The binder, a nanobody, covers a mostly helical face of a DUF1858 domain-containing protein. Methionines and other hydrophobic side chains fill the middle of this face, with several lysines and a glutamate around them.

Target sequence: MIKITSETKLSDILKEYPWLKDELVKISPKFKMLKTPIAKVMMRKVDISKMSKISEIDVNTIITKLNELIESHNNEN

Starting nanobody: QVQLVESGGGLVQPGGSLRLSCAASGFTSPPLRVGWYRQAPGKQRELVARFIIFGGIDYADSVKGRFTISGDNAKNTVYLQMNSLKPEDTAVYYCNALAFSPLNPNELEDYWGQGTQVTVSS

Folding the sequences together gives this model.
């Protein structure tokens, strides 16, 4: 289980939690692009701090929402 | 050399429509965020609409249901369809892209066009 920080790459998160792409697509079809080859390349270069700059959502909010999704999934095992 | 060029602005009556275009060139990788901002005289620049990689489309509340952002990857062009225009929409509209720098490939940079004037007046 990885600790998610501002320096954690999106690719590392999805490697640890491979089910997360599918759960995000269920939440919204906008996440279907995460399954594309272009997204795979970009996720190796984008960490949480860059995602914060891209989305203009603060780092702590992004990390909190990711941890909530992971905890919710674990509770439904 | 990265370049963003806006077009399609002009004078239109209230209730009218305009379509803005932003032609992009010189990018070495796809932008991570691309969209439209506007600035009216004496006001700060504000978001209108944008695509965010992994985040979909953001619209300012003041334009939801009236403006639509779209893109044509084959033409490297982003559009803003503006319907039901109001005098409050009068501003210079700027195209913006956030992308990895060709010179510093792990750094994100903002790129801006020169802007196109939209005037909504009777």
């Amino acid at each position: 289980m990885i600790k998610i920080t501002s320096e954690t790459k999106l690719s590392d998160i999805l490697k640890e939690y491979p089910w997360l792409k599918d759960e995000l697509v269920k939440i919204s079809p906008k996440f279907k692009m995460l399954k594309t080859p272009i997204a795979k390349v970009m996720m190796r270069k984008v960490d949480i701090s860059k995602m914060s700059k891209i989305s203009e959502i603060d780092v702590n909010t992004i990390i909190t929402k990711l941890n909530e999704l992971i905890e919710s999934h674990n509770n439904e095992n | 050399q990265v370049q963003l060029v806006e077009s399609g602005g002009g004078l239109v009556q209230p209730g009218g429509s305009l379509r803005l275009s932003c032609a992009a060139s010189g990018f070495t990788s796809p932008p991570l965020r691309v969209g439209w901002y506007r600035q009216a005289p004496g006001k700060q620049r504000e978001l209108v609409a944008r695509f965010i990689i992994f985040g979909g489309i953001d619209y300012a509340d003041s334009v939801k249901g009236r403006f639509t952002i779209s893109g044509d990857n084959a033409k490297n062009t982003v559009y803003l369809q503006m319907n039901s225009l109001k005098p409050e929409d009068t501003a210079v509209y700027y195209c913006n892209a956030l992308a990895f720098s060709p010179l510093n490939p792990n750094e994100l940079e903002d790129y801006w066009g020169q802007g196109t004037q939209v005037t909504v007046s009777s």

The structures and binding outcomes here are all predictions, with no experimental affinity data behind them. Numbering runs sequentially along each chain and follows no antibody scheme. Mutations are always in the binder, and each variant is built on and compared with the incumbent, the best design so far.

## Variant 1: L108W

Binder L108, in CDR3, rests against target K50, K53 and I54. If you make L108W, predicted binding goes down sharply. The variant has no reliable placement on the target, so there are no new contacts to read. An indole is plausibly too bulky for the space that leucine fills.

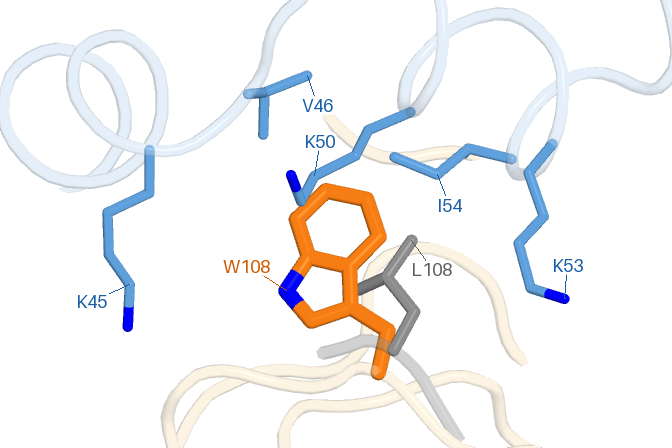
L108W laid onto the earlier pose near target K50, K53 and I54, with the old side chain gray, the new one orange and target residues blue. Each close-up shows one of several predicted models, with close polar atoms joined by dashes; some don't hold up in repeat predictions, and the text doesn't count them.

## Variant 2: F100H

Binder F100, also in CDR3, lies against target M42, K45, V46 and K50. The predicted verdict on F100H is an impaired binder. Histidine hydrogen-bonds to target K50 but gives up the phenyl ring's packing. One polar bond apparently does not pay for that lost hydrophobic contact.

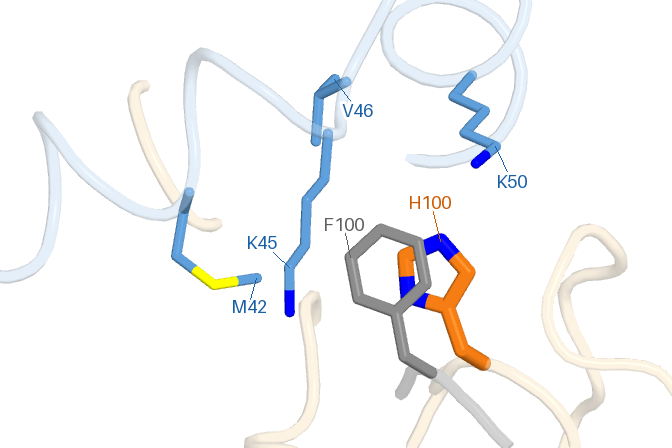
F100H beside target M42, K45, V46 and K50.

## Variant 3: L98Q

Binder L98 in CDR3 leans on target K53 and I54. Given L98Q, the variant is expected to fall short of the incumbent. Glutamine only grazes those two residues, though binder R50 gains some packing with target E56. A polar amide is probably a poor partner for an isoleucine and the hydrocarbon stem of a lysine.

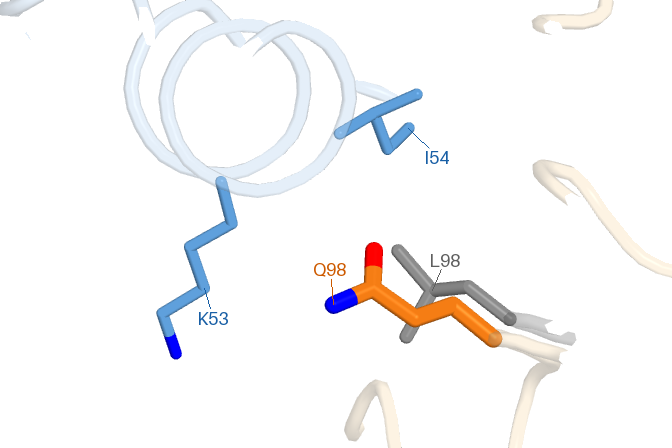
L98Q beside target K53 and I54.

## Variant 4: L108S

L108S puts a small polar residue where the binder's leucine meets target K50, K53 and I54. Predicted recognition of the target is much poorer than in the incumbent, and no dependable binding orientation emerges. Together with the tryptophan result, this suggests that the site needs a hydrophobic side chain of about leucine's size.

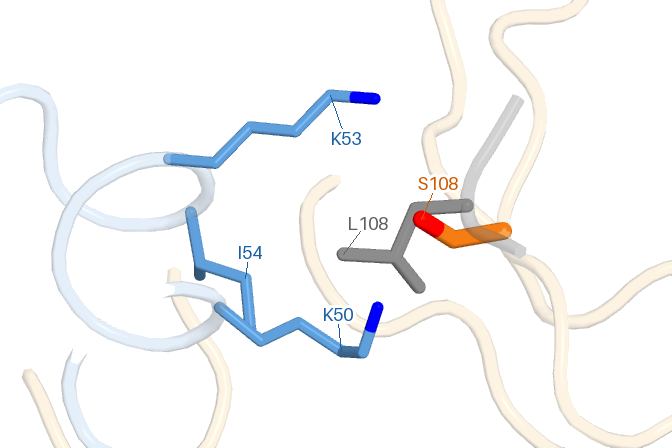
L108S with target K50, K53 and I54.

## Variant 5: L32D+F54L+D58N+N106D

In the binder, L32 (CDR1) contacts target M42 and I54, while F54 (CDR2) sits among target L10, M33, L34, A39, M43 and M51. Binder D58 has no lasting contact, and N106 brushes target K45 and K50. Set against the incumbent, L32D+F54L+D58N+N106D is computed to be inferior.

Binder D32 keeps only target I54, and binder L54 reaches target M33, L34 and M42. Positions 58 and 106 change little. Binder F100 loses target M42, while binder L108 gains a backbone hydrogen bond to target K53. Thinner hydrophobic packing may be the cost, but no single mutation can be blamed.

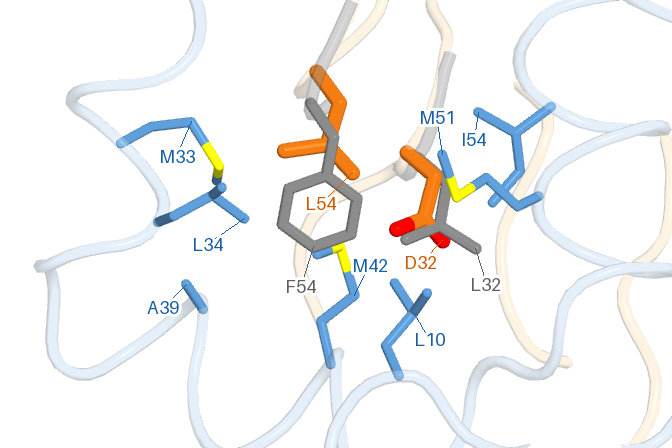
F54L and L32D with target M33, L34, M42 and I54.

## Variant 6: P30E+L32H+R33K+L98M

Binder P30 skims target M42, L32 contacts target M42 and I54, and L98 contacts target K53 and I54. Binder R33 hydrogen-bonds to the backbone of target K53 and I54, lies against that isoleucine and forms a salt bridge with target E56. Make P30E+L32H+R33K+L98M and predicted binding drops steeply, leaving no trustworthy model of the complex. Lysine may be unable to reproduce arginine's several simultaneous bonds, although the other mutations could matter as much.

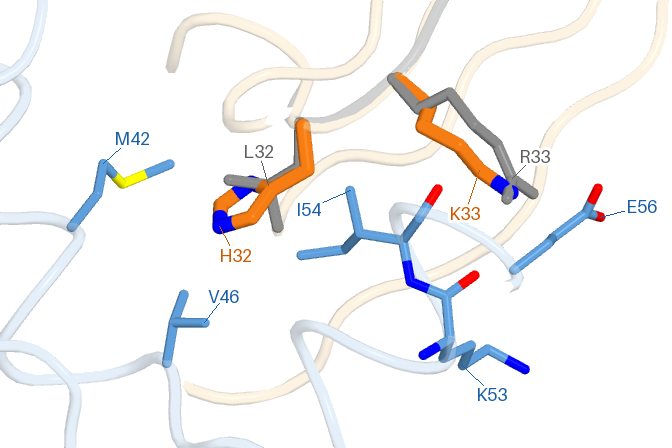
R33K and L32H laid onto the earlier pose, near target M42, K53, I54 and E56.

## Variant 7: G55L

Binder G55, in CDR2, makes only glancing contact with target K30. For G55L, the predicted verdict is an improved binder, and it becomes the incumbent. The leucine nestles against target F31, M51 and S55, and its backbone hydrogen-bonds to target K30, while binder I53 loses target M33. In this version of the loop, it seems to cover hydrophobic surface that was going unused.

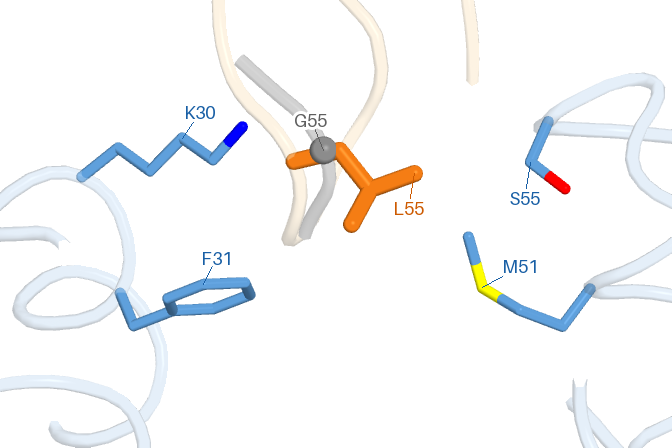
G55L with target K30, F31, M51 and S55.

## Variant 8: R33W+I52L+I53L+L108P

Binder R33 bonds to target E56 and the backbone of target K53 and I54. Binder I52 touches target I54 and S55, I53 touches target M42, and L108 touches target K50, K53 and I54. With R33W+I52L+I53L+L108P, the variant is expected to fall far below the incumbent. It finds no convincing docked position. Losing the arginine's charge and disturbing the sensitive position 108 are both plausible causes.

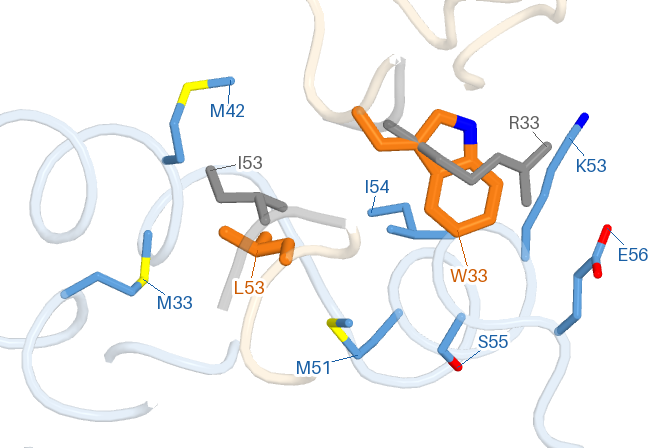
I53L and R33W laid onto the earlier pose, near target M42, K53, I54 and E56.

## Variant 9: L32K+I53F

Binder L32 and I53 both contact target M42, and L32 also reaches target I54. In the L32K+I53F variant, modelled recognition is poorer than in the incumbent. Binder K32 retains only target I54, binder F53 covers target M33 and M42, and binder R33 adds packing with target E56. With contacts both gained and lost, the cause is unclear. The new ring does sit next to binder F54, so crowding is one possibility.

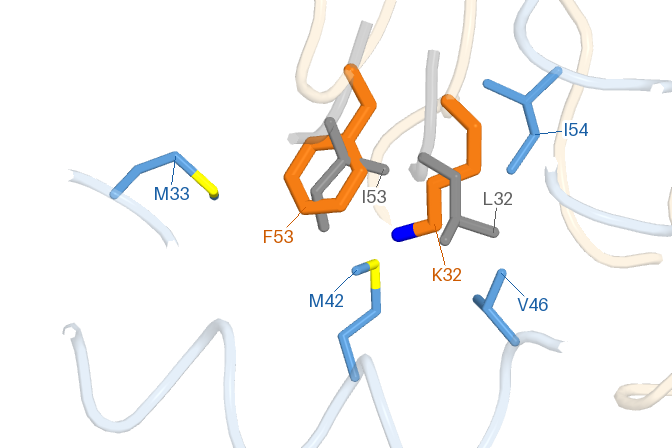
I53F and L32K with target M33, M42 and I54.

## Variant 10: P30L+R33I+F54L+L108D

Binder P30 grazes target M42, and F54 occupies the hydrophobic patch around target M33 and M51. Binder R33 and L108 both engage target K53 and I54, with R33 also paired to target E56. Compared with the incumbent, P30L+R33I+F54L+L108D has inferior predicted binding.

The nanobody now docks differently. Binder L30 meets target M42, I33 meets target I54 and S55, L54 moves to target L10, I13 and L14, and D108 forms a salt bridge with target K50. These contacts belong to another arrangement, so they say little about each mutation in the original one.

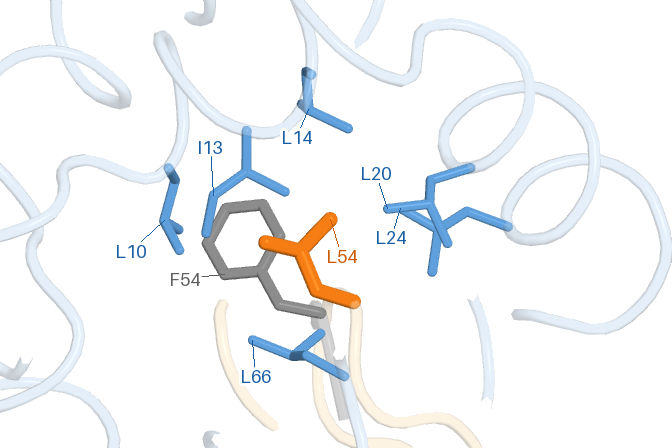
F54L with the old binder laid onto the new pose, near target L10, I13 and L14.

## Variant 11: N106S

In the incumbent, binder N106 makes a backbone hydrogen bond to target K50. If you make N106S, predicted binding stays about where it is, and the incumbent is kept. Serine has only slight contact with target K50, which suggests that neither the asparagine side chain nor that bond contributes much here.

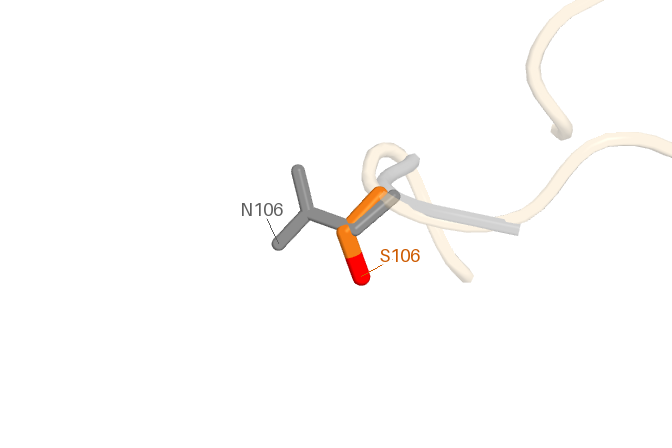
N106S, with no target residue close enough to be drawn.

## Variant 12: P30S+P31F+F54G+N106D

Binder P30 brushes target M42, and P31 has no consistent partner. Binder F54 fills the hydrophobic patch, and N106 bonds through its backbone to target K50. The computed verdict on P30S+P31F+F54G+N106D is a severely impaired binder.

Binder S30 and F31 make no stable contact. Binder G54 merely skims target K30 and F31, D106 skims target K45 and K50, and L55 loses target M51. Gains elsewhere, including a salt bridge from binder D110 to target K53, do not compensate. Emptying the patch is the likeliest cause, though it is not tested alone.

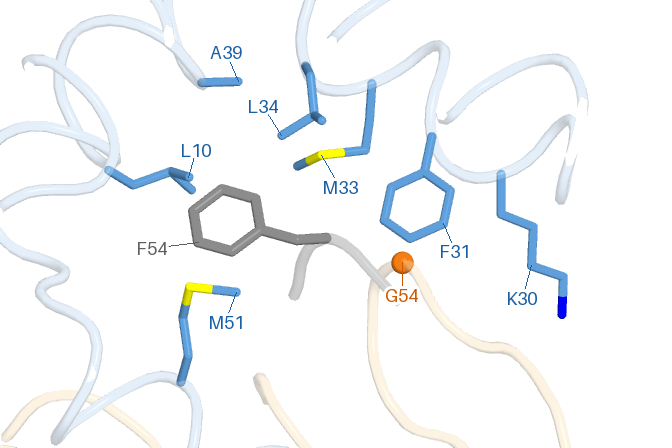
F54G with target L10, K30, F31, M33, L34 and M51.

## Variant 13: I52V+I53F+F54L+N106D

Binder I52 contacts target I54 and S55, and I53 contacts target M42. Binder F54 spans target L10, M33, L34, A39, M43 and M51, while N106 bonds to target K50. Given I52V+I53F+F54L+N106D, the variant is expected to surpass the incumbent, and all four mutations carry forward.

Binder F53 now spreads over target M33, A39, M42 and M43, with binder L54 alongside on target M33, L34 and M51. Binder V52 keeps target I54, and D106 keeps the backbone bond. Binder P30 and L32 pick up target I38 and V46, respectively. Shifting the ring along by one position may suit the flexible methionines better, but the credit belongs to the whole set.

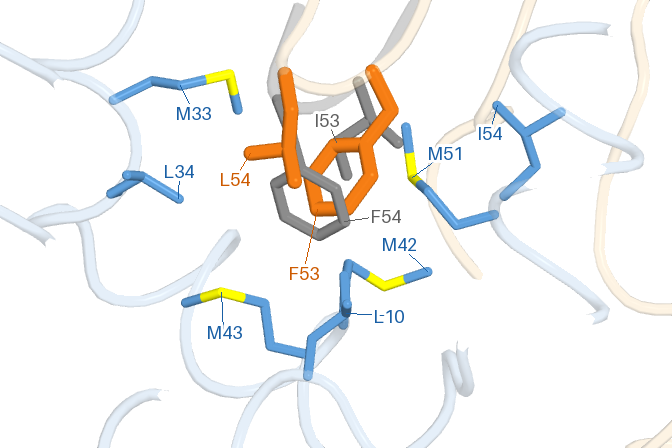
F54L and I53F with target M33, L34, M42, M43 and M51.

## Variant 14: F53I+L54F+L55G+D106N

Binder F53 and L54 share the methionine patch, L55 touches target M51 and S55, and the backbones of binder L55 and D106 bond to target K30 and K50. In the F53I+L54F+L55G+D106N variant, predicted recognition is poorer than in the incumbent.

Binder F54 regains its broad contacts, but I53 holds only target M33 and M42, and G55 and N106 hardly engage. Binder L32 loses target V46, and L108 loses its backbone bond to target K53. This is the starting sequence plus I52V, so the valine alone evidently does not account for the progress.

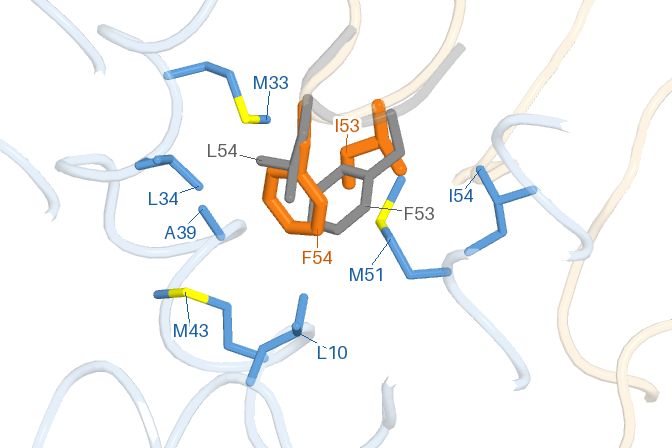
L54F and F53I with target L10, M33, L34, A39, M43 and M51.

## Variant 15: L32K+V34I

Binder L32 lies against target M42, V46 and I54, while binder V34 has no regular contact with the target. Set against the incumbent, L32K+V34I is predicted to be superior and takes its place.

Binder K32 still packs with target M42 and I54 and adds a hydrogen bond to the M42 backbone, a good use of lysine's long stem and polar tip. Binder I34 stays out of the interface, and D106 gains a salt bridge with target K45. Binder P30 loses target I38, F53 loses target A39, and L55 loses its bond to target K30. Since L32K also appears in the weaker variant 9, its value may depend on the remodelled CDR2 or on V34I.

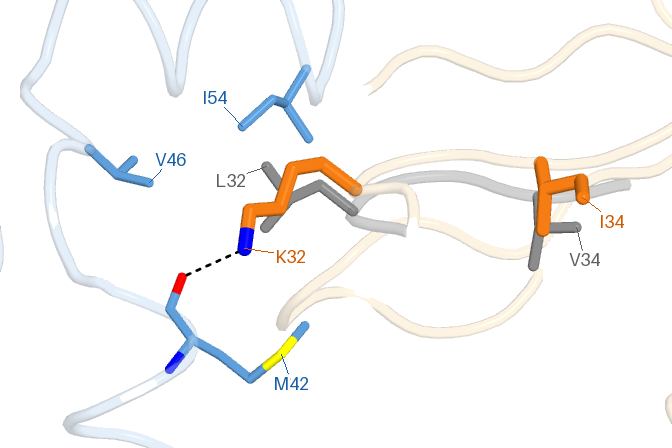
L32K and V34I with target M42, V46 and I54.

## Variant 16: L54F

Binder L54 now touches target F31, M33, L34 and M51. If you make L54F, predicted binding goes down a long way. The ring reaches target M33, L34, M43 and M51, but binder F53 loses target M43, and binder P30 and K32 lose their packing and hydrogen bond, respectively, with target M42. Phenylalanine works here beside I53, so the likely trouble is two adjacent rings competing for one patch.

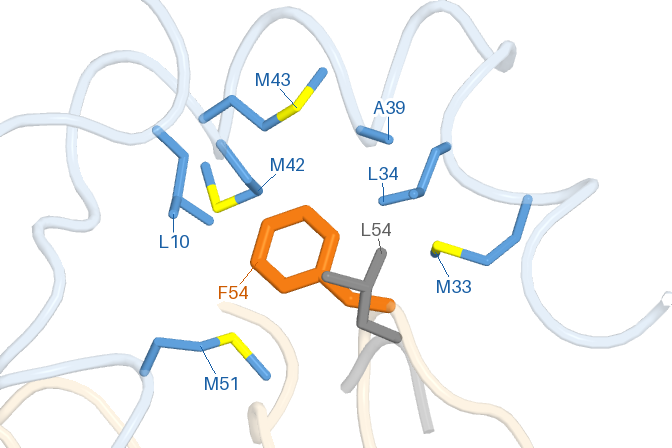
L54F with target M33, L34, M42, M43 and M51.

## Variant 17: L55G

Binder L55 rests on target F31, M51 and S55. The predicted verdict on L55G is an improved binder, which becomes the incumbent. Glycine only brushes target K30, so its contacts do not explain the gain. Leucine helps beside binder I53 and F54, but with F53 and L54 covering the patch, glycine's backbone freedom may be worth more.

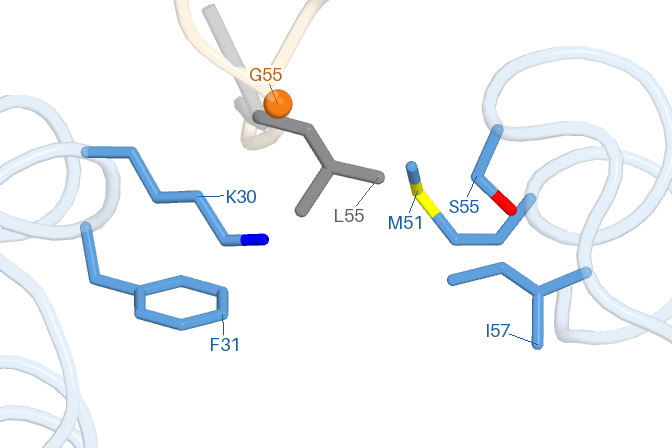
L55G with target K30, F31, M51 and S55.

## Variant 18: R50K+D106V

Binder R50 forms a salt bridge with target E56. Binder D106 forms one with target K45 and also bonds through its backbone to target K50. With R50K+D106V, the variant is expected to fall far short of the incumbent, and its position on the target cannot be assigned with confidence. Valine removes one charge pair and lysine changes the geometry of the other, so either or both could be responsible.

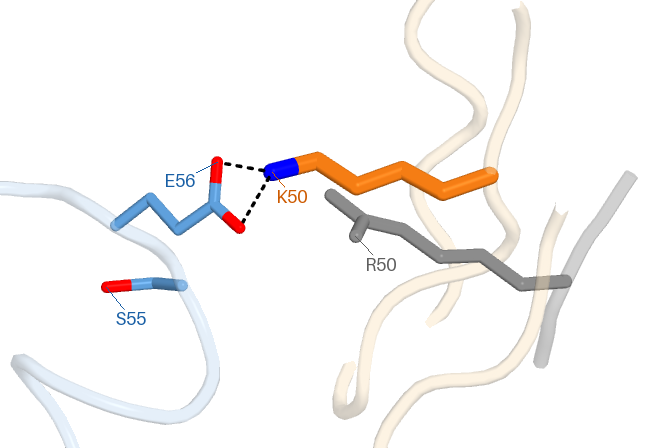
R50K with target S55 and E56.

## The resulting design

The overall best is variant 17, which differs from the start by L32K+V34I+I52V+I53F+F54L+N106D. Its predicted binding is far better than the starting nanobody's, and its interface is modelled with confidence.

Final sequence: QVQLVESGGGLVQPGGSLRLSCAASGFTSPPKRIGWYRQAPGKQRELVARFVFLGGIDYADSVKGRFTISGDNAKNTVYLQMNSLKPEDTAVYYCNALAFSPLNPDELEDYWGQGTQVTVSS

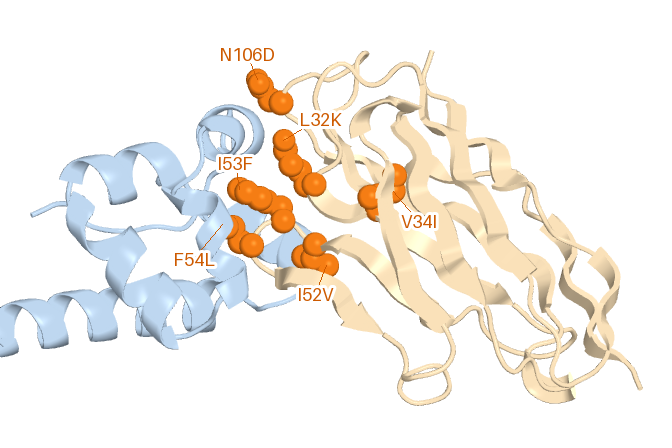
The whole final complex, with the target pale blue, the binder pale orange and side chains that differ from the start as orange spheres.

## What this target wants

The predictions favor one aromatic ring and one aliphatic neighbor on the methionine patch. Binder F53 covers target M33, M42, M43, M51 and I54, while binder L54 covers target F31, M33, L34 and M51. With that pair in place, glycine is preferred to leucine at binder position 55.

In CDR3, they favor leucines at 98 and 108 against target I54 and the nearby lysine stems, and phenylalanine at 100 against target K45, V46 and K50. Each of these positions loses predicted binding when a polar residue alone is substituted.

Around that core, the best model has binder R33 and R50 paired with target E56, binder D106 paired with target K45, and binder K32 and R33 bonded to exposed target backbone. The evidence for these residues is less direct, because each of them only enters or leaves alongside other mutations.

The predictions argue against adjacent phenylalanines at binder positions 53 and 54, against stripping the side chain from 54, and against a much larger or smaller residue at 108. They also warn against assuming that a mutation keeps its value once its neighbors change.